The surface this nanobody covers on its target, a bacterial DUF5615 domain-containing protein, centres on an exposed strand flanked by helices and loops. Hydrophobic side chains lie on both sides of the strand, with several arginines around them. The binder's CDR3 loop runs along it, backbone to backbone, while CDR2 meets one end.

Target sequence: MARLYANENFPFPVVVALRKLGHDVLTSQDAGNAGRAVPDEEVLKFAIAQGRILLTINRKHFIKLHRVSAKHAGIIVCTYDPDFVGQANRIAVFLQTHAPLDNELIRINRPV

Starting nanobody: AVQLQASGGGFVQPGGSLRLSCAASGFSVSTNHMGWFRQAPGKEREFVSYIYARNGITYYADSVKGRFTISRDNSKNTVYLQMNSLRAEDTATYYCAKTELVLFYVNEDDFDYWGQGTQVTVSS

Co-folded model of the target and the binder:
Amino acid sequence: MARLYANENFPFPVVVALRKLGHDVLTSQDAGNAGRAVPDEEVLKFAIAQGRILLTINRKHFIKLHRVSAKHAGIIVCTYDPDFVGQANRIAVFLQTHAPLDNELIRINRPV
Amino acid sequence: AVQLQASGGGFVQPGGSLRLSCAASGFSVSTNHMGWFRQAPGKEREFVSYIYARNGITYYADSVKGRFTISRDNSKNTVYLQMNSLRAEDTATYYCAKTELVLFYVNEDDFDYWGQGTQVTVSS
């Protein structure tokens, strides 16, 4: 089981599938941060404060933030994939085989 | 400045072996993730192999599994590609590259710095 924070643009069907696999996923909607144009720096600070791995599809901004400071519980950046169940399974497999993710910037791509 | 120097290419008969080297400077191969790619004339560049810095987990393209082995020597700041059982379709320019990203399902777009490449020719 991993504790995750999904930022606003992360596909909710993937969140649902991850929860079914036993992961604790907090969304920006759950945290009251949805629709407020929260800067990516503050998104990462919130995930750090919650002790959660940040889950996002926004690669460029979070790579820049990681380069400024790698001190976080982990950042998983996914390539967008309309196969939401497949995406959740790939995230779950990665979490199972690569934990702990503290201070790591992870890119999960589609298989093809 | 980050530099990657690939070497060790050449001509080899089918079934033969070559060992490619990628000497790194400006960063440590012990803290960065390294990959090999190849490009044949008229084809898109394709993934060959990747090594994850922290625990040494390796990944291979299906076309090279069981024949190629990626490794590293942290004391020489160098990554290697041991290529065995070479075939004509392995003929290509081989490039090494680095990324700070931990990758699951490797994509060349995630690599930031690339070497010049070394030619491997397998004559039939």
């Amino acid at each position: 089981m991993a504790r995750l924070y999904a930022n606003e643009n992360f596909p909710f069907p993937v969140v649902v599938a991850l929860r079914k696999l036993g992961h604790d996923v907090l969304t920006s909607q759950d945290a009251g941060n949805a629709g407020r144009a929260v800067p990516d720096e503050e998104v990462l600070k919130f995930a750090i404060a919650q002790g959660r791995i940040l889950l996002t599809i926004n690669r460029k901004h979070f790579i820049k933030l990681h380069r400024v400071s790698a001190k976080h519980a982990g950042i998983i950046v996914c390539t967008y994939d309309p196969d939401f169940v497949g995406q959740a399974n790939r995230i779950a497999v990665f979490l199972q085989t690569h934990a702990p993710l503290d201070n790591e910037l992870i890119r999960i791509n589609r298989p093809v | 400045a980050v530099q990657l120097q690939a070497s060790g290419g050449g001509f080899v008969q089918p079934g033969g072996s070559l060992r490619l080297s990628c000497a790194a400077s400006g960063f440590s191969v012990s803290t960065n993730h390294m990959g090999w790619f190849r490009q044949a004339p008229g084809k898109e560049r394709e993934f060959v192999s990747y090594i994850y810095a922290r625990n040494g987990i390796t990944y291979y393209a299906d076309s090279v599994k069981g024949r190629f082995t990626i490794s590293r020597d942290n004391s020489k700041n160098t990554v290697y590609l041991q290529m065995n059982s070479l075939r004509a379709e392995d003929t290509a320019t081989y490039y090494c590259a680095k990324t700070e990203l931990v990758l699951f399902y490797v994509n060349e777009d995630d690599f930031d710095y690339w070497g010049q490449g070394t030619q491997v020719t397998v004559s039939s």

All structures and binding effects here are computed predictions; none was measured in a laboratory. Residues are numbered sequentially along each chain, without an antibody numbering scheme. Each step makes replacements in the working design, the best binder so far.

What is your call on R54N/L101W/D112Y: keep, cut, or indifferent? Indifferent; predicted binding is about flat, and the starting design stays. In CDR2, Asn54 holds a hydrogen bond to target Glu104 where arginine made a salt bridge. In CDR3, Trp101 keeps leucine's contacts and adds target Val77 and Ile106, while binder Tyr112 settles against target Ile63. Gains and losses may cancel, but this step cannot separate them.

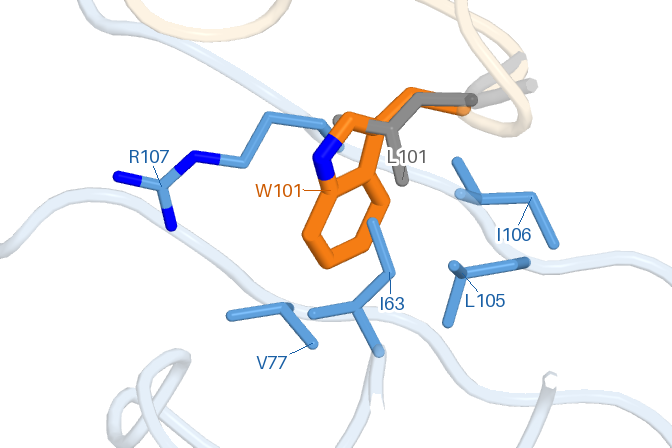
L101W among target Ile63, Val77, Leu105, Ile106 and Arg107, with the old side chain gray, the new one orange and target residues blue. These views use one predicted model apiece and draw its polar contacts as dashes; the text counts only contacts that most of the models share.

True or false: F104V/D110Q changes predicted binding very little. False; it deteriorates sharply, and the pair is dropped. Binder Phe104 rests on target Arg90, Val93, Phe94 and Ile108, and binder Asp110 forms salt bridges with target Arg59 and Arg107. The variant cannot be placed reliably, but a smaller hydrophobic group and a lost charge could each be costly.

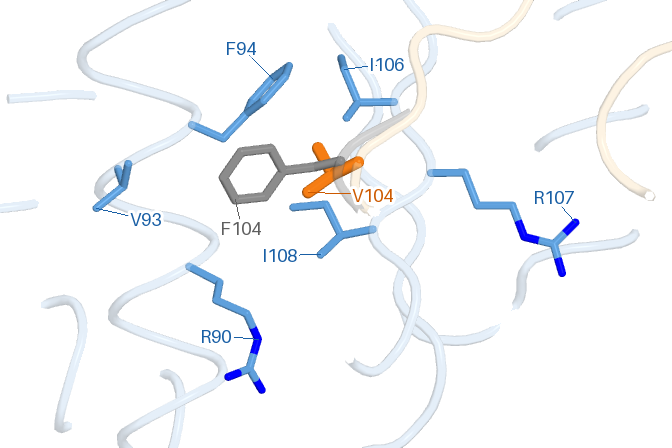
F104V beside target Arg90, Val93, Phe94 and Ile108.

Up, down, or flat: predicted binding after Y59L/E100D/N107L? Down, so nothing carries forward. Binder Tyr59 hydrogen-bonds to target His98, binder Glu100 pairs with target Arg67, and binder Asn107 only grazes the surface. The new arrangement is uncertain. Leucine cannot supply tyrosine's hydrogen bond, and the shorter aspartate may reach the arginine less easily.

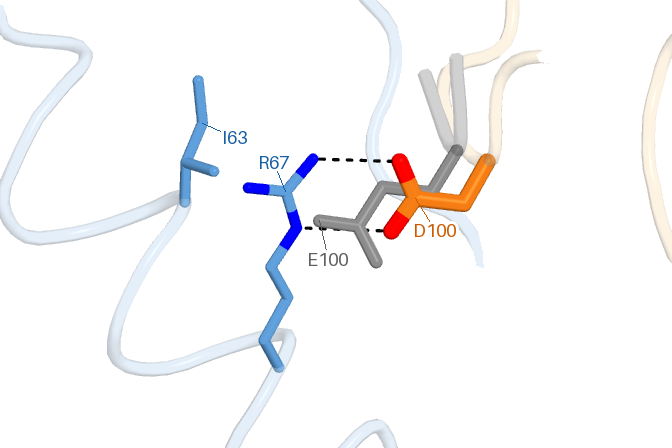
E100D with target Ile63 and Arg67.

Keep, cut, or indifferent for R54K? Indifferent; modelled binding hardly moves, and the binder retains Arg54. Lysine preserves the packing and salt bridge with target Glu104 and adds a hydrogen bond to the backbone of target Asp102. Either long, positive side chain seems to serve, and the extra bond brings no clear benefit.

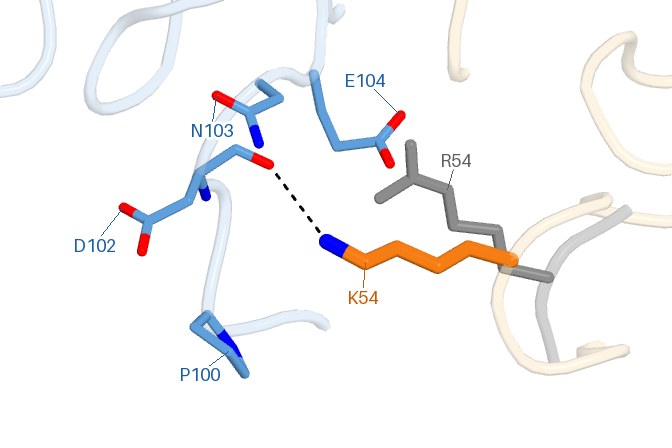
R54K near target Pro100, Asp102, Asn103 and Glu104.

True or false: L101N/V102S/D112L leaves computed binding much as it was. False; it falls a long way, and the set is discarded. Binder Leu101 covers target Ile63 and Leu105 on one side of the strand, and binder Val102 covers target Phe94 and Ile106 on the other. Binder Asp112 is peripheral. No dependable complex emerges, but placing polar groups on those hydrophobic patches is a likely cause.

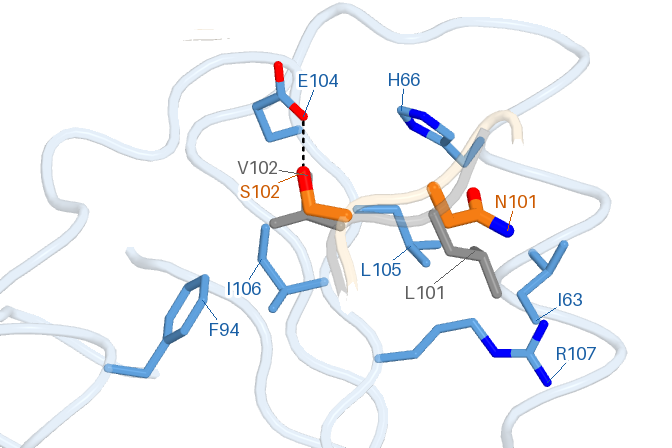
V102S and L101N against target Ile63, Phe94, Leu105 and Ile106.

Does predicted binding go up, down, or stay flat with Y52T/E100D? Far down, and neither is kept. Binder Tyr52 lies against target His98 and hydrogen-bonds to target Glu104, contacts that threonine may be too short to make. The variant's position is unresolved. E100D, facing target Arg67, has now appeared in two losing sets, though never alone.

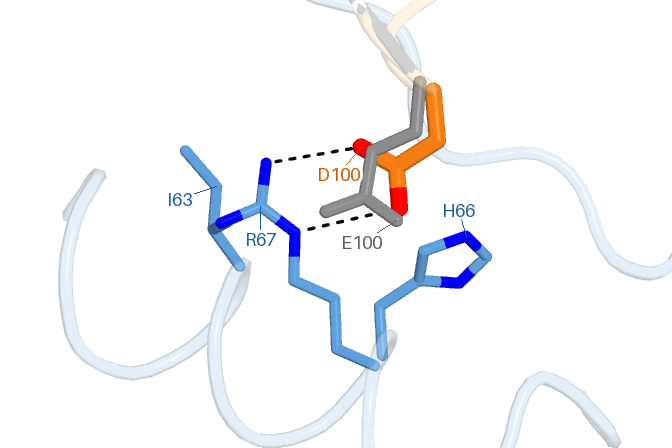
E100D beside target Ile63, His66 and Arg67.

How would you call R54Q/Y105F: keep, cut, or indifferent? Cut; binding is predicted to worsen. Glutamine removes the charge that binder Arg54 offers target Glu104. Phenylalanine removes the hydroxyl from binder Tyr105, which lies against target Arg90, Asn109, Arg110 and Pro111. That largely polar setting may favor tyrosine, but without a trustworthy structure the cause stays open.

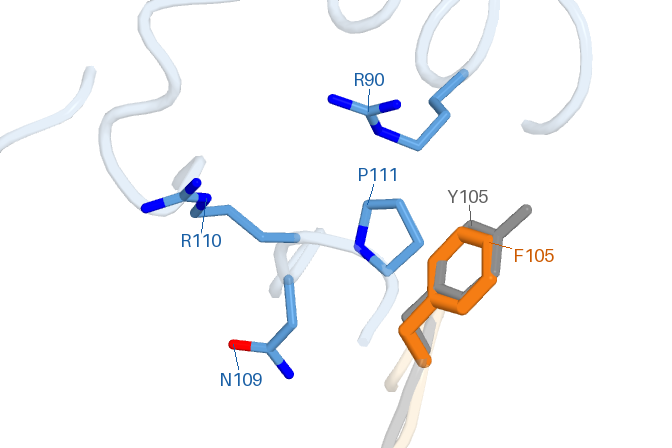
Y105F among target Arg90, Asn109, Arg110 and Pro111.

True or false: E100S/N107S/D109Y makes little difference to modelled binding. False; it becomes much weaker, and the working design stands. Binder Asn107 and Asp109 scarcely meet the target, so suspicion falls on losing the salt bridge from binder Glu100 to target Arg67. The variant has no settled placement, however, and the other replacements could disturb the shape of CDR3.

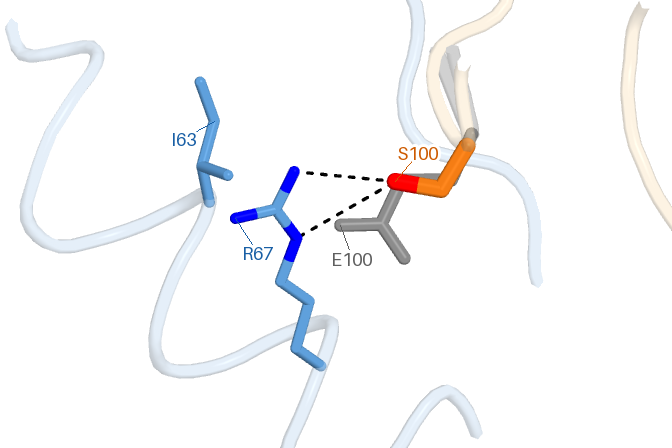
E100S with target Ile63 and Arg67.

Up, down, or flat for Y52Q/R54Q/D110Y? Steeply down in the prediction, so all three are dropped. Binder Tyr52 and Arg54 both engage target Glu104, while binder Asp110 pairs with target Arg59 and Arg107. The new contacts cannot be read with confidence, but removing complementary charges in two separate regions plausibly contributes.

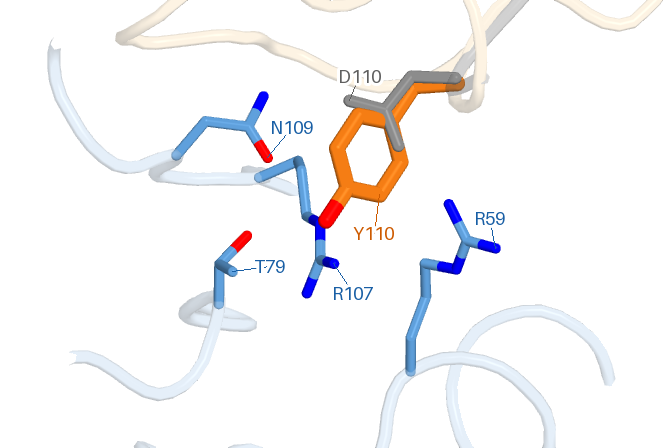
D110Y, with the variant laid onto the earlier design's pose, near target Arg59, Thr79, Arg107 and Asn109.

Is V102I a keep, a cut, or indifferent? A cut; computed binding worsens. Like valine, binder Ile102 touches target Phe94, Glu104 and Ile106 and makes backbone hydrogen bonds with target Leu105 and Arg107. The contacts do not explain the loss.

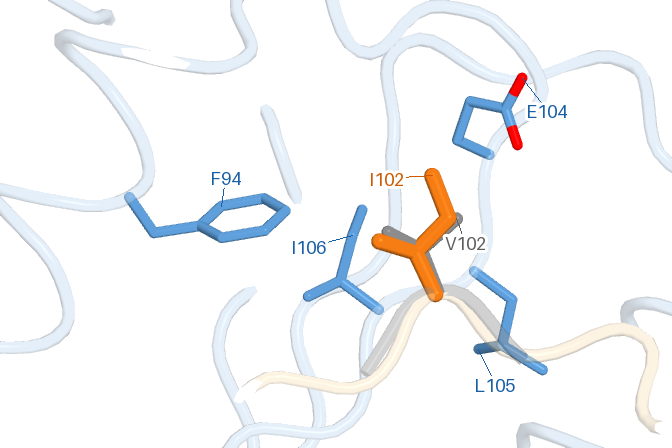
V102I against target Phe94, Glu104, Leu105 and Ile106.

True or false: predicted binding is nearly unchanged by V102Y/Y105T. False; it deteriorates, and the pair is set aside. One replacement puts a ring beside target Phe94, and the other takes away the ring lying on target Arg90 and Pro111. With the resulting complex uncertain, either could be responsible.

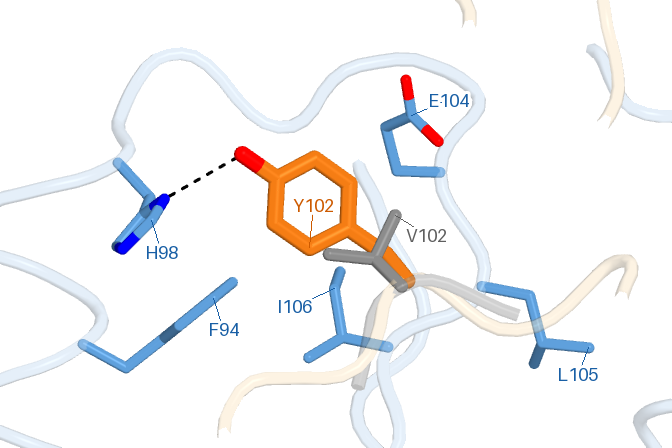
V102Y near target Phe94, His98, Glu104 and Ile106.

Which way does modelled binding go with R54K/N55R/F104Y: up, down, or flat? Up, and all three enter the working design. Binder Asn55 has no stable partner, whereas Arg55 hydrogen-bonds to the backbone of target His98 and Pro100. Binder Lys54 keeps the salt bridge to target Glu104. Binder Tyr104 retains the backbone pairing and most of phenylalanine's packing, losing target Val93. Since R54K alone is neutral, arginine's reach to backbone carbonyls is an attractive explanation, though F104Y may contribute.

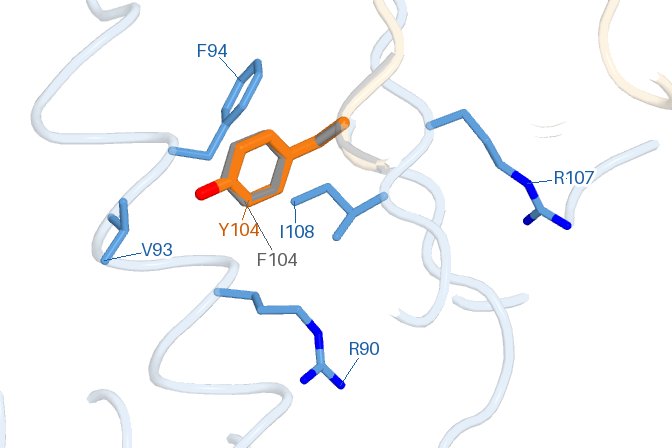
F104Y among target Arg90, Val93, Phe94, Arg107 and Ile108.

Your call on R55S: keep, cut, or indifferent? Cut; predicted binding worsens, so binder Arg55 stays. Serine loses the hydrogen bonds to the backbone of target His98 and Pro100 and finds no lasting substitute. This lone replacement shows that the arginine matters in the model, probably because it is long enough to reach the place where the target helix gives way to a loop.

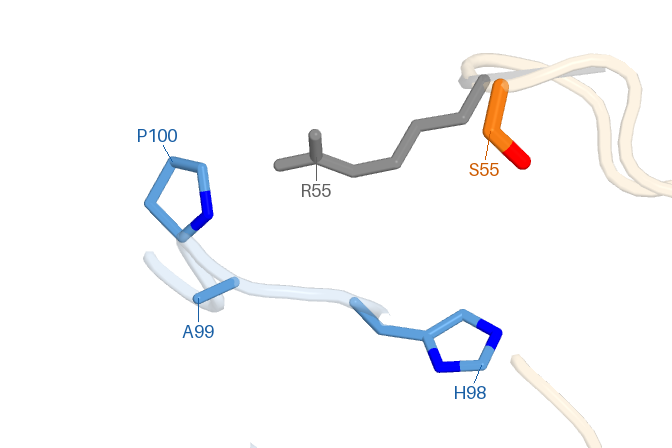
R55S beside target His98, Ala99 and Pro100.

True or false: L101W alone changes computed binding very little. False; it improves, and Trp101 joins the working design. The indole keeps leucine's contacts with target Ile63, Leu105 and Arg107 and extends to target Val77 and Ile106, apparently covering the hydrophobic patch more fully. The same replacement is part of the flat first step, where its companions or the different background may have masked the benefit.

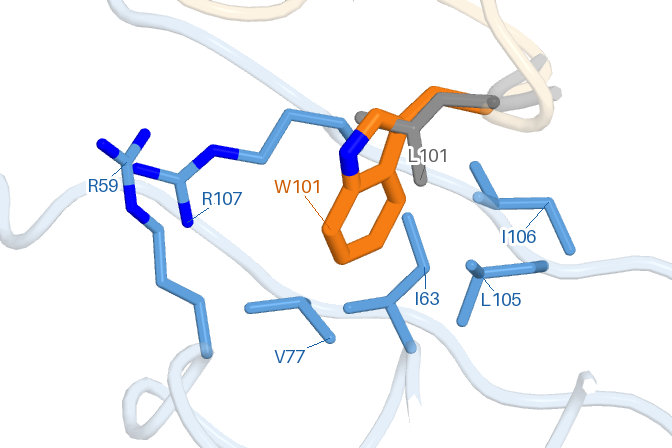
L101W among target Arg59, Ile63, Val77, Leu105, Ile106 and Arg107.

Up, down, or flat: expected binding after Y52H/V102W? Up, and both carry forward. Binder Trp102 preserves valine's packing and backbone bonds and also reaches target His98. Binder His52 gives up tyrosine's packing on that histidine and hydrogen-bonds to target Glu104. The salt bridge to this glutamate passes from binder Lys54 to Arg55, which loses a backbone contact with target Ala99. The smaller residue at 52 may make room for the indole, but neither replacement is tested separately.

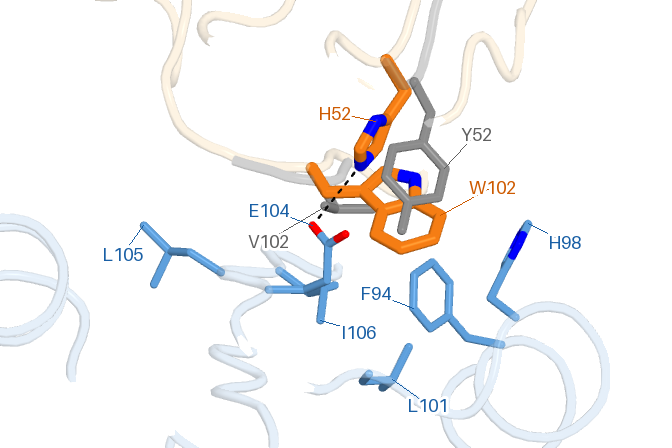
V102W and Y52H with target Phe94, His98, Glu104 and Ile106.

Keep, cut, or indifferent for W101L/W102V? Cut; modelled binding is far worse. Restoring the original side chains preserves the backbone pairing, but binder position 101 loses target Arg59, Val77 and Ile106, and position 102 loses target His98. Binder Arg55, Ile57 and Glu100 also shed packing contacts. His52 remains in this binder, so it evidently cannot sustain the gains without the pair of tryptophans.

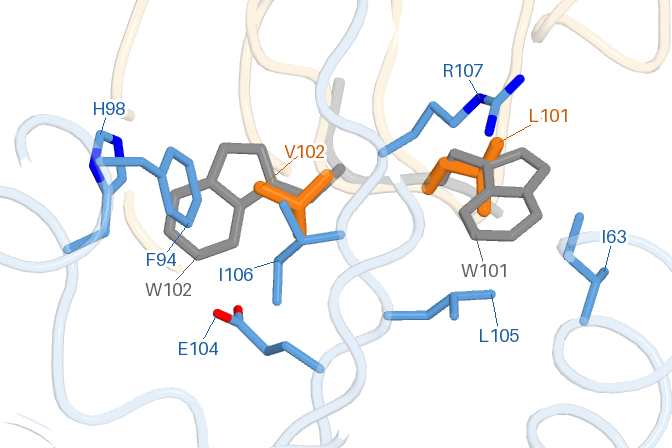
W102V and W101L against target Ile63, Phe94, His98, Leu105 and Ile106.

True or false: W101V/Y104G has little effect on predicted binding. False; it drops heavily, and the pair is rejected. Binder Val101 no longer reaches target Arg59 or Val77. Binder Gly104 gives up all packing on target Arg90, Phe94 and Ile108, along with the backbone bond to target Asn109, and binder Ile57 and Glu100 lose contacts too. Less buried surface and a more flexible loop probably share the blame.

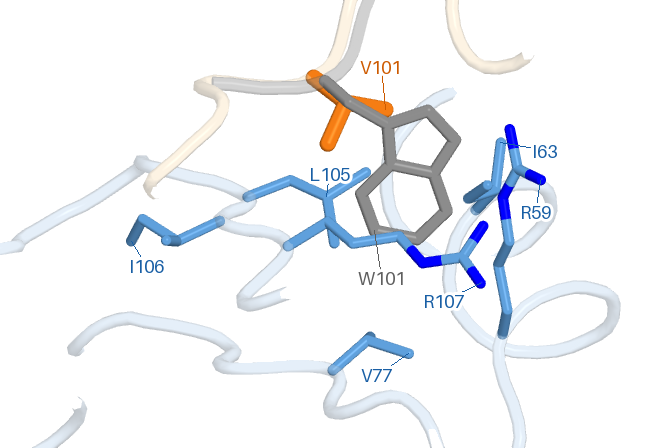
W101V among target Arg59, Ile63, Val77, Leu105, Ile106 and Arg107.

Is computed binding up, down, or flat after N107S/D109E? About flat, so the working design is unchanged. Binder Ser107 only brushes target Asn109, as asparagine does. Binder Glu109 gains a hydrogen bond from its backbone to target Arg59, with no evident payoff. These edge positions seem to tolerate mild changes.

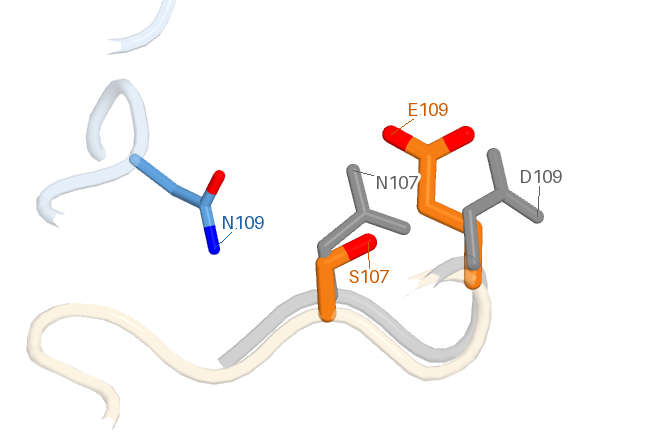
D109E and N107S near target Asn109.

The best design overall carries Y52H/R54K/N55R/L101W/V102W/F104Y. It is predicted to bind far better than the start, with a confidently modelled interface.

Final sequence: AVQLQASGGGFVQPGGSLRLSCAASGFSVSTNHMGWFRQAPGKEREFVSYIHAKRGITYYADSVKGRFTISRDNSKNTVYLQMNSLRAEDTATYYCAKTEWWLYYVNEDDFDYWGQGTQVTVSS

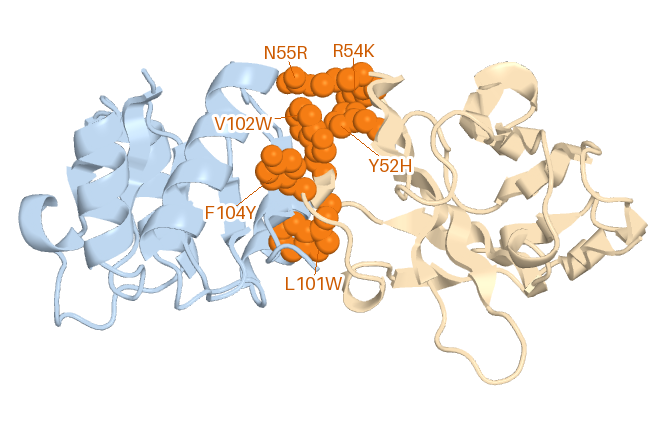
The whole final complex, with the target pale blue, the binder pale orange and side chains that differ from the start as orange spheres.

The predictions favor a binder whose CDR3 pairs with the target strand, through backbone bonds from positions 102 and 104 to target Leu105, Arg107 and Asn109, and lays large aromatic side chains on both sides. Tryptophan at binder 101, over target Ile63 and Val77, has the most direct support. Tryptophan at 102, against target Phe94 and His98, is favored together with histidine at 52, although added bulk alone is insufficient, as isoleucine at 102 shows. The better designs also have phenylalanine or tyrosine at 104 and tyrosine at 105.

Around this core, the predictions favor arginine at binder 55, reaching the target's backbone and its Glu104. They also appear to favor glutamate at 100 facing target Arg67 and aspartate at 110 between target Arg59 and Arg107, though that evidence comes only from combined replacements. Binder position 54 accepts arginine or lysine, and 107 and 109 allow mild changes. The changes to avoid are those seen in designs predicted to bind worse: small or polar side chains in place of the hydrophobic core, a short residue at 55, and shortening or neutralizing the acids that pair with the target's arginines.